# Nanobody designs against TsaE

The starting design is a 114-residue nanobody (VHH) that sits against strands and loops of its target, using all three CDRs and part of its framework. The target is the tRNA threonylcarbamoyladenosine biosynthesis protein TsaE from Gammaproteobacteria. All structures and outcomes here are computed predictions, and none has been tested at the bench.

Target sequence: MPRPAISSRRSRASGACWPRTLRAVCPRCSTVTPPAPDPAWQLAVPDESAVARLAAAFAAELRPPMVVYLVGDLGAGKTTFARAYVHALGFEGYVKSPSYGLLETYETGGQCVLHLDLYRIEDPEELEYLAIRDLYRGNSVLLVEWPDRGANYLPIPDLVLEFSETNESRFIRCTAHSEAGRGLAKAVSDAG

Starting design: QVQLVESGGGLVQAGGSLRLSCAASGSISSANSMGWYRQAPGKQRELVAAIISKHLIVYADSVKGRFTLSRDNAKNTVYLQMNSLKPEDTAVYYCNVTDRYEYWGQGTQVTVSS

The predicted pose of the binder on its target:
């Protein structure tokens, strides 16, 4: 299990790339490159057991606060992931689909899990009524199904999980969109 | 193998507009995620705008309503239209495209004078 051992100091030069050569390929721009984390991986998930194992790996590595978008078609595994995540934190009750009420919350494992399902939302402004911004705090994990239906009323994600199916094969692609998301994505990938 | 080249940066007065372009050396029509990040001096690289899962577009709160992300698959190009620019938007802007592998551009400087 390799751990990244070397944190490089951020580059000392923040000056502009020499703009007189930016119209074509600028060979000099390559000398000022900050480190870029690896934002993405993809994993085959042939059954619900595989989805649950991935959710457990996330539960073990995730450090709140965190915004996670769950993207995919009906039946692709989004709700299975969310339920398994909540159960992996130690919640033993029934994990209810939030599709009618839009939001279910769970206090477990030192976290407040906010499970939002926007499948049935008619008007994204309804999200202001739920006061998600007030509920999202330092110990919160926001899991959002159907985030494109929330328009500009959702926080940006730290991490996106895309559930897809191609030729009877199922996959989850993980893409990070913040430093916290990158750390989580890498930790889950390293755990394996 | 995809190479990304950013263009369209420069110096502009506050309130002005710029359009950044990111030309890819190969097709981006199958890309899972594509977007723009920026890094101001002494700060971490941050997301500005991204297309996720081919059609879900997200924007950082600081740019919502001012910036518009788009792509033209025929030209293998991703665009960022930046309106109502503020001095706080000053940064090096990086194009990012993710498919099976992650690809980054070399960066283009945007400087917004007050």
């Amino acid at each position: 299990m390799p751990r990244p051992a070397i944190s490089s100091r951020r580059s000392r030069a923040s000056g502009a790339c020499w703009p007189r050569t930016l119209r074509a390929v600028c060979p000099r721009c390559s000398t000022v490159t900050p480190p870029a984390p690896d934002p993405a991986w993809q994993l085959a998930v042939p059954d619900e057991s595989a989805v649950a194992r991935l959710a457990a790996a996330f539960a073990a590595e995730l450090r709140p606060p965190m915004v996670v978008y769950l993207v995919g078609d009906l039946g692709a595994g989004k709700t299975t992931f969310a339920r398994a995540y909540v159960h992996a934190l130690g919640f033993e009750g029934y994990v209810k689909s939030p599709s009618y009420g839009l939001l279910e919350t769970y206090e477990t494992g030192g976290q407040c899990v906010l499970h939002l399902d926007l499948y049935r939302i008619e008007d994204p402004e309804e999200l202001e009524y739920l006061a998600i911004r007030d509920l999202y705090r330092g110990n919160s994990v926001l899991l959002v199904e159907w985030p494109d239906r929330g328009a500009n009323y959702l926080p940006i994600p730290d991490l996106v999980l895309e559930f897809s199916e191609t030729n009877e094969s199922r996959f989850i692609r993980c893409t990070a969109h913040s430093e916290a998301g990158r750390g989580l994505a890498k930790a889950v990938s390293d755990a394996g | 193998q995809v190479q990304l080249v950013e263009s369209g940066g420069g110096l502009v007065q506050a309130g002005g507009s710029l359009r950044l372009s990111c030309a890819a050396s190969g097709s981006i029509s199958s890309a899972n995620s594509m977007g723009w990040y920026r890094q101001a001096p002494g700060k971490q690289r941050e997301l500005v705008a991204a297309i996720i899962s081919k059609h879900l577009i997200v924007y950082a709160d600081s740019v919502k309503g001012r910036f518009t992300l788009s792509r033209d698959n025929a030209k293998n190009t991703v665009y960022l239209q930046m309106n109502s620019l503020k001095p706080e938007d000053t940064a090096v802007y990086y194009c990012n495209v993710t498919d099976r592998y992650e690809y980054w551009g070399q960066g283009t400087q945007v400087t917004v004078s007050s």

Residues are numbered sequentially along each chain, without an antibody numbering scheme. In the starting model, binder N32 in CDR1 hydrogen bonds to target E162 and rests against R173. In CDR2, I52 lies against target P157, V160 and H177, while L56 meets target Y69, P147 and D148. In CDR3, the backbone of D99 hydrogen bonds to target R173, and E102 sits near the like charge of target D38. From the framework, D61 forms a salt bridge with target R133, while K64, also close to that arginine, hydrogen bonds to the backbone of target N152.

Each design makes its replacements in the reference, meaning the best design so far, and is compared with it. The starting design is the first reference.

1. S53→R/Y59→R comes out far behind in the prediction. Both positions are in CDR2 and make only light contact in the reference, S53 with target V71 and E162, and Y59 with target I156. With the two arginines, the binder cannot be placed reliably, so there are no new contacts to interpret. Long, charged side chains may be hard to fit beside the target's valine and isoleucine, but this design cannot separate their effects. Neither is kept.

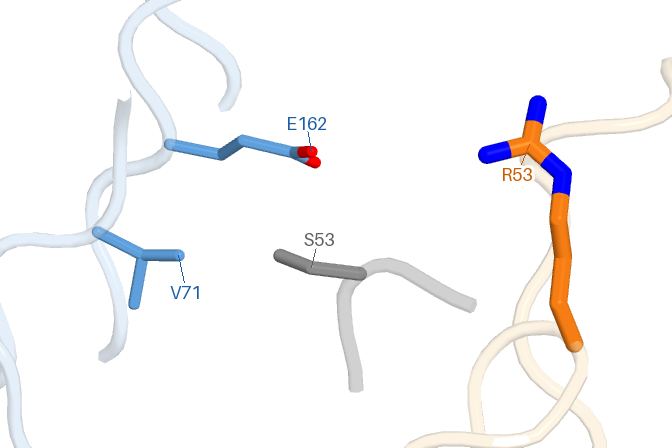
S53→R is laid onto the reference pose, with the old side chain in gray, the new one in orange, and target V71 and E162 in blue. Dashes in these pictures mark polar contacts in a single prediction; some don't hold up in repeat predictions, and the text doesn't count them.

2. With E102→Y, the design falls behind the reference. Binder E102 lies near target D38, so a neutral side chain might be expected to relieve some repulsion. The tyrosine variant, however, has no dependable pose, and the contacts do not explain the loss. E102 stays.

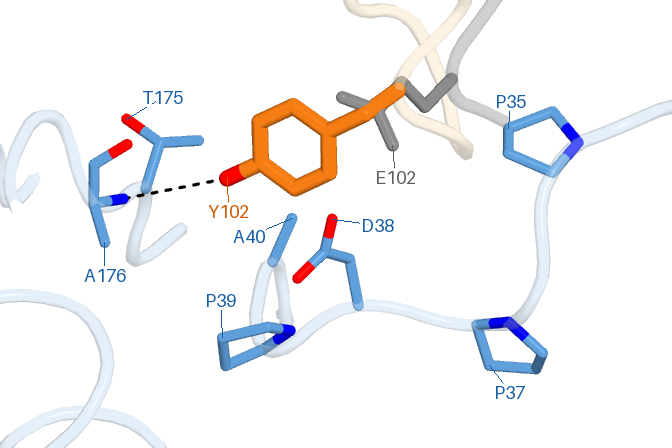
E102→Y is shown with nearby target residues, including P37, D38, P39 and T175.

3. V58→I puts the design well behind in the prediction. In the reference, this CDR2 valine only brushes target Y69 and P157. Isoleucine keeps the branched, nonpolar character and adds a single carbon, yet the binder's position becomes uncertain. One possible reading is that the light contact leaves less spare room than it suggests. The reference keeps V58.

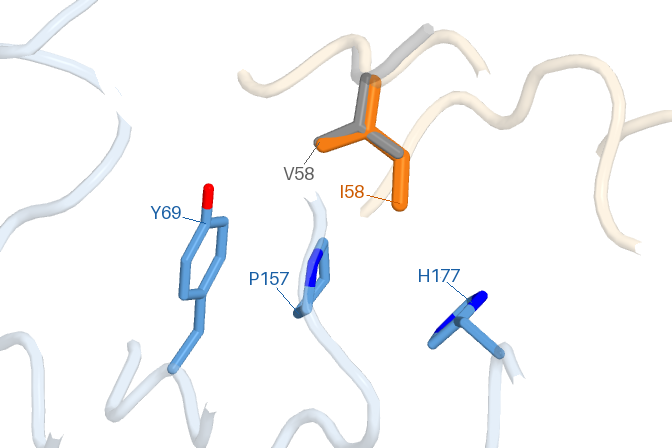
V58→I is shown beside target Y69, P157 and H177.

4. T98→K also lands far behind. Binder T98, in CDR3, grazes target A40, and the lysine variant gives no trustworthy arrangement of the two chains. The replacement trades a short side chain that branches next to the backbone for a long, flexible, charged one, which may suit the surface around a small alanine poorly. It is dropped.

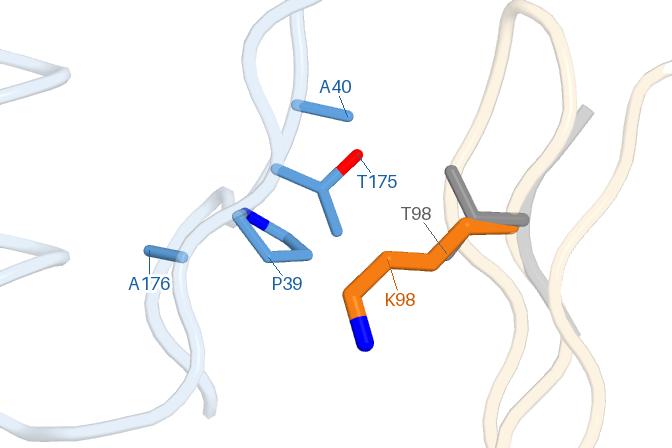
T98→K is laid onto the reference pose near target P39, A40, T175 and A176.

5. For L56→W, the prediction places the design a long way behind. The CDR2 leucine fits against the rings of target Y69 and P147 and reaches D148. With tryptophan, the way the binder docks is unresolved. Both side chains are hydrophobic, so the likely difficulty is the size and rigid shape of the indole on a patch that leucine already covers. L56 is retained.

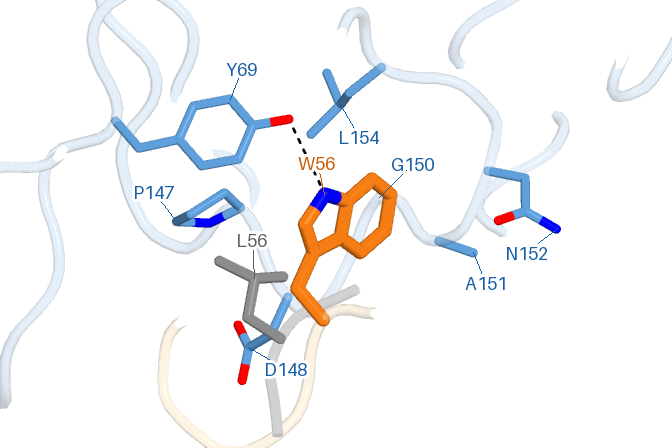
L56→W is shown among target residues including Y69, P147, D148 and L154.

6. S33→Q trails the reference by a wide margin. Binder S33, in CDR1, lies just within reach of target T175 and H177. Glutamine is also polar but considerably longer, and its model is too uncertain to show any new hydrogen bond. The position may have room only for a small residue, and the serine stays.

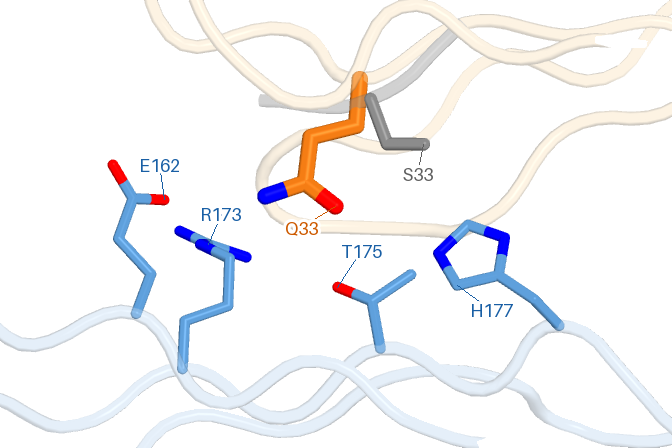
S33→Q is laid onto the reference pose with target E162, R173, T175 and H177.

7. S53→R on its own comes out far behind in the prediction. The serine lightly contacts target V71 and E162. Arginine could in principle pair with that glutamate, but no reliable pose emerges, perhaps because its bulk cannot be accommodated. This replacement is therefore enough to cause a large loss like that of design 1, while the effect of Y59→R remains unknown. The reference is unchanged.

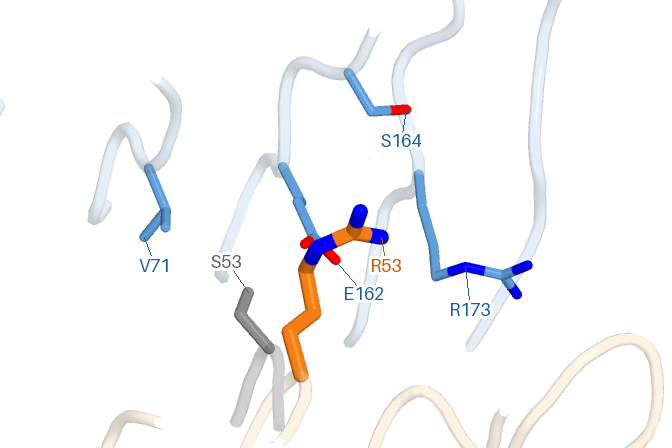
S53→R is laid onto the reference pose with target V71, E162, S164 and R173.

8. The pair L56→Q/T98→N finishes well behind. In the reference, binder L56 covers target Y69, P147 and D148, and binder T98 skims target A40. The variant cannot be positioned with confidence. Glutamine puts a polar amide where leucine supplies nonpolar contact, and asparagine lacks threonine's methyl group and its branch next to the backbone. Either or both could be responsible, and neither is carried forward.

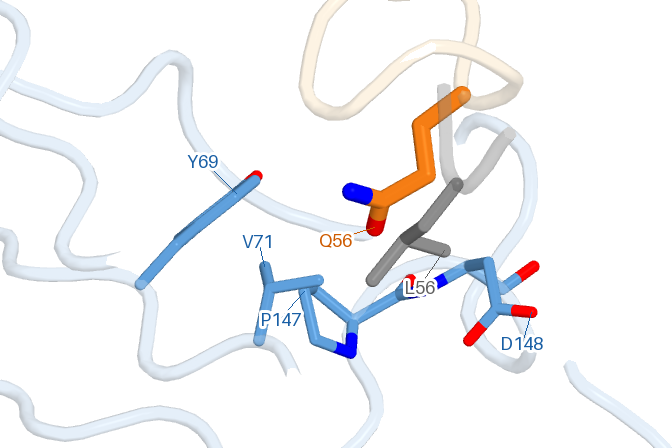
L56→Q is shown with target Y69, V71, P147 and D148.

9. N32→W comes out far ahead in the prediction. The CDR1 asparagine hydrogen bonds to target E162 and leans on R173. Tryptophan gives up that bond, keeps the contact with R173, and spreads across target A40, W41, Q42 and T175. The pose shifts, bringing framework L47 against target I156 and removing the backbone hydrogen bond from binder D99 to target R173. The broad indole spans two target strands, and this added packing probably outweighs the lost hydrogen bonds. The design becomes the reference.

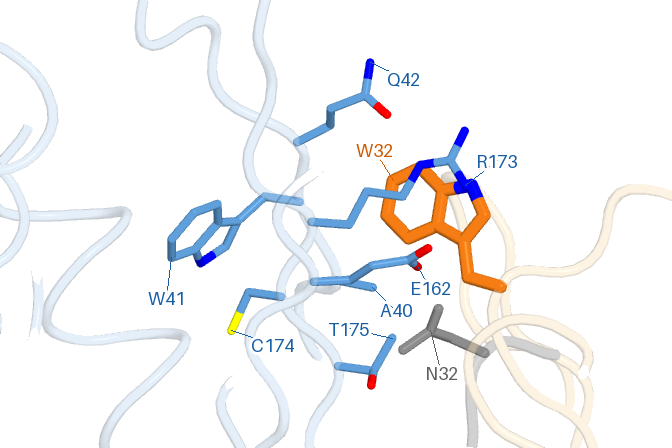
N32→W is shown with target residues including A40, W41, Q42, E162, R173 and T175.

10. I52→V moves the design ahead of the new reference. In CDR2, valine touches target V160 and H177 just as isoleucine does, with one carbon fewer. The differences lie elsewhere: the binder shifts, framework Y37 moves its hydrogen bond from the side chain of target H177 to its backbone, and binder S53 loses a hydrogen bond to target E162. The smaller side chain may let the binder settle more comfortably while keeping the same nonpolar contact. V52 joins W32 in the reference.

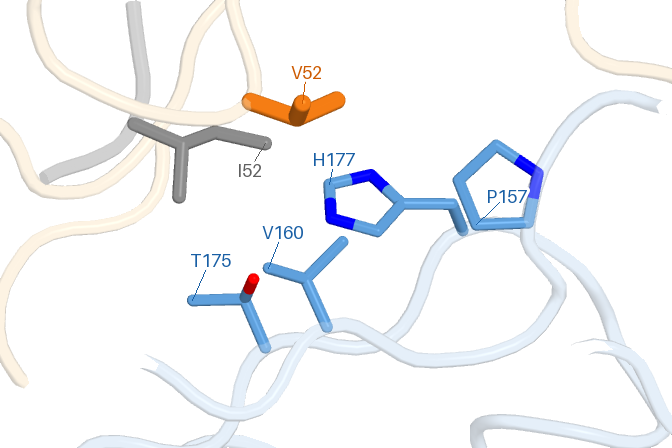
I52→V is shown beside target P157, V160, T175 and H177.

11. With W32→Y, the design drops far behind. Tyrosine still lies against target A40, R173 and T175, but loses tryptophan's contacts with W41 and Q42. The pose moves, and binder Y37 no longer bonds to the backbone of target H177. An aromatic ring alone appears insufficient, which suggests that the reach of the fused rings matters. W32 stays.

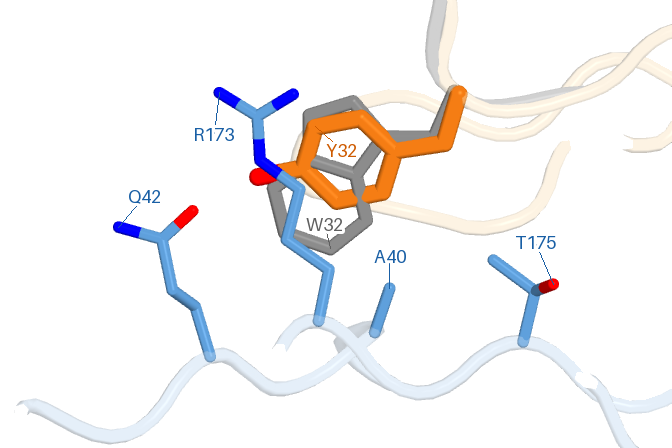
W32→Y is shown with the old binder laid onto the new pose, beside target A40, Q42, R173 and T175.

12. T98→I/Y101→R, both in CDR3, comes out ahead in the prediction. Where threonine only grazes target A40 and T175, isoleucine makes firm contact with T175. Binder residue 101 has only a marginal contact with target D38 before and after, and the arginine forms no salt bridge. The binder shifts and loses the hydrogen bond from its Y37 to the backbone of target H177. Closer packing at position 98 is a plausible contribution, as is a more favorable charge near D38, but neither replacement is tested alone. Both pass into the reference.

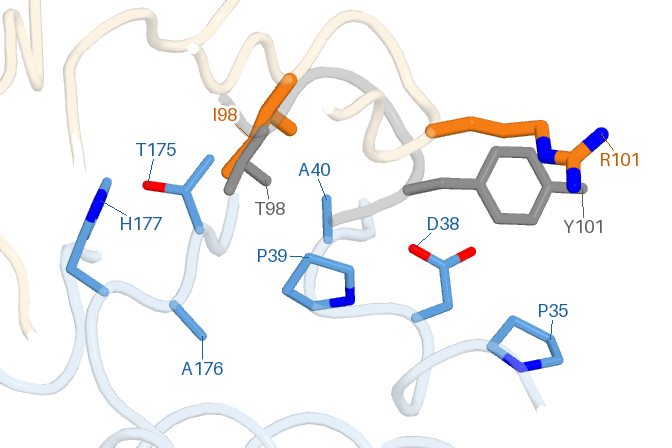
T98→I/Y101→R is shown with target residues including D38, P39, A40 and T175.

13. E102→I leaves the design far behind. In the current reference, binder E102 rests on target P39 and forms a salt bridge with R182, which lies in a helix. Isoleucine cannot make that charge pair, and the variant has no well-defined placement. Losing the bridge is a likely part of the cost. Tyrosine also falls behind in design 2, whose reference has no such bridge, so the glutamate may matter in other ways too. It is kept.

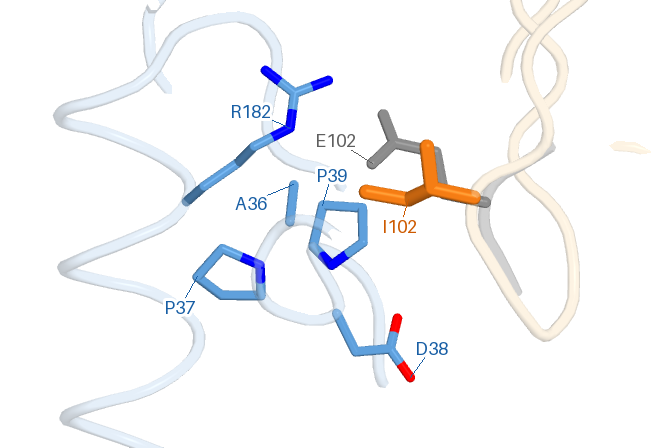
E102→I is laid onto the reference pose near target A36, P37, D38, P39 and R182.

14. W32→N, a return to the starting residue, ends up well behind in the prediction. Asparagine touches target R173 and hydrogen bonds to it, but the contacts with A40, W41, Q42 and T175 disappear. In the shifted pose, binder I98 gains contact with target P39, which does not make up the difference. As in designs 9 and 11, broad coverage seems to be worth more here than a smaller side chain's polar group. The reference retains W32.

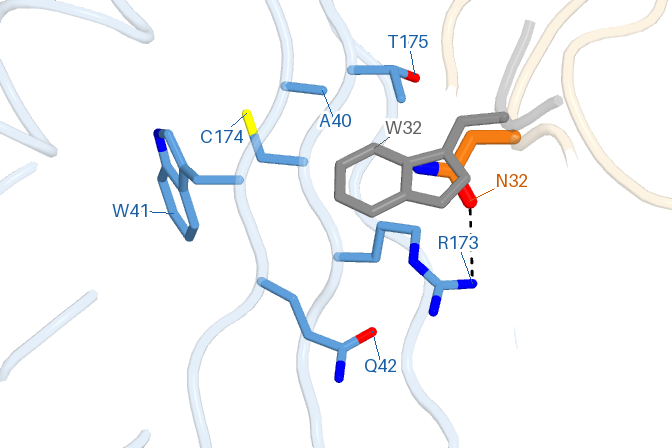
W32→N is shown with target A40, W41, Q42, R173, C174 and T175.

15. I98→L comes out far behind the reference. The two isomers both sit against target T175, and although the pose shifts, the contacts do not account for so large a difference. Isoleucine and threonine both branch at the beta carbon, whereas leucine, lysine and asparagine do not. That branch may help hold CDR3 in a suitable shape, an inference consistent with every variant at this position. I98 stays.

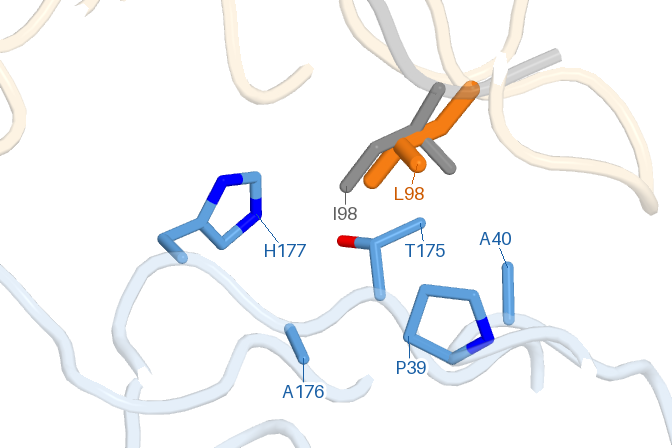
I98→L is shown with target P39, A40, T175, A176 and H177.

The best design overall is design 12, which carries N32→W/I52→V/T98→I/Y101→R. It comes out far ahead of the starting design in the prediction, and its interface is modelled with confidence.

Final design: QVQLVESGGGLVQAGGSLRLSCAASGSISSAWSMGWYRQAPGKQRELVAAIVSKHLIVYADSVKGRFTLSRDNAKNTVYLQMNSLKPEDTAVYYCNVIDRREYWGQGTQVTVSS

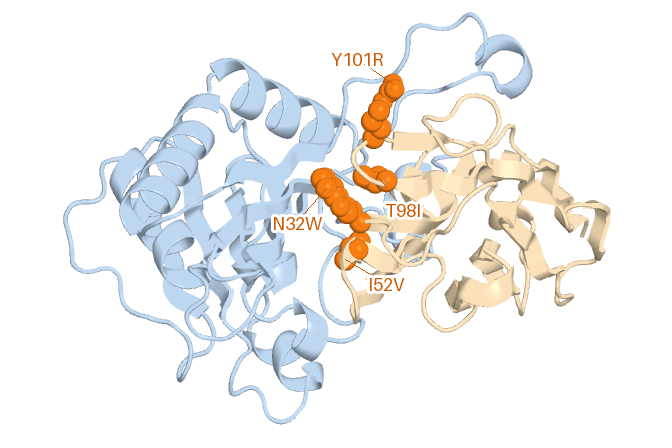
The final complex is shown with the target in pale blue, the binder in pale orange, and the side chains that differ from the start as orange spheres.

Against this target, the predictions most clearly favor tryptophan at binder position 32, lying across target A40, W41, Q42, R173 and T175. In CDR2 they favor modest aliphatic side chains: V52 against target V160 and H177, L56 against target Y69, P147 and D148, and V58 against target P157. In CDR3 they favor a beta-branched residue at 98, with isoleucine meeting target T175, and glutamate at 102, touching target P39 and pairing with R182. Binder R101 is compatible with this arrangement, but its own contribution is unknown.

The framework completes the modelled interface, although none of its positions is varied. Binder Y37 hydrogen bonds to target R182, and binder K64 to the backbone of target N152 and L154. Binder L47 and D61 rest against target I156 and W18, respectively.

The predictions disfavor shrinking W32, replacing E102 with tyrosine or isoleucine, and enlarging L56 to tryptophan. They also disfavor long polar or charged side chains at binder positions 33, 53 and 98, even where the original residue makes little contact. Conservative replacements need the same care: V58→I and I98→L both come out far behind while I52→V comes out ahead, so exact shape appears to matter as well as nonpolar character.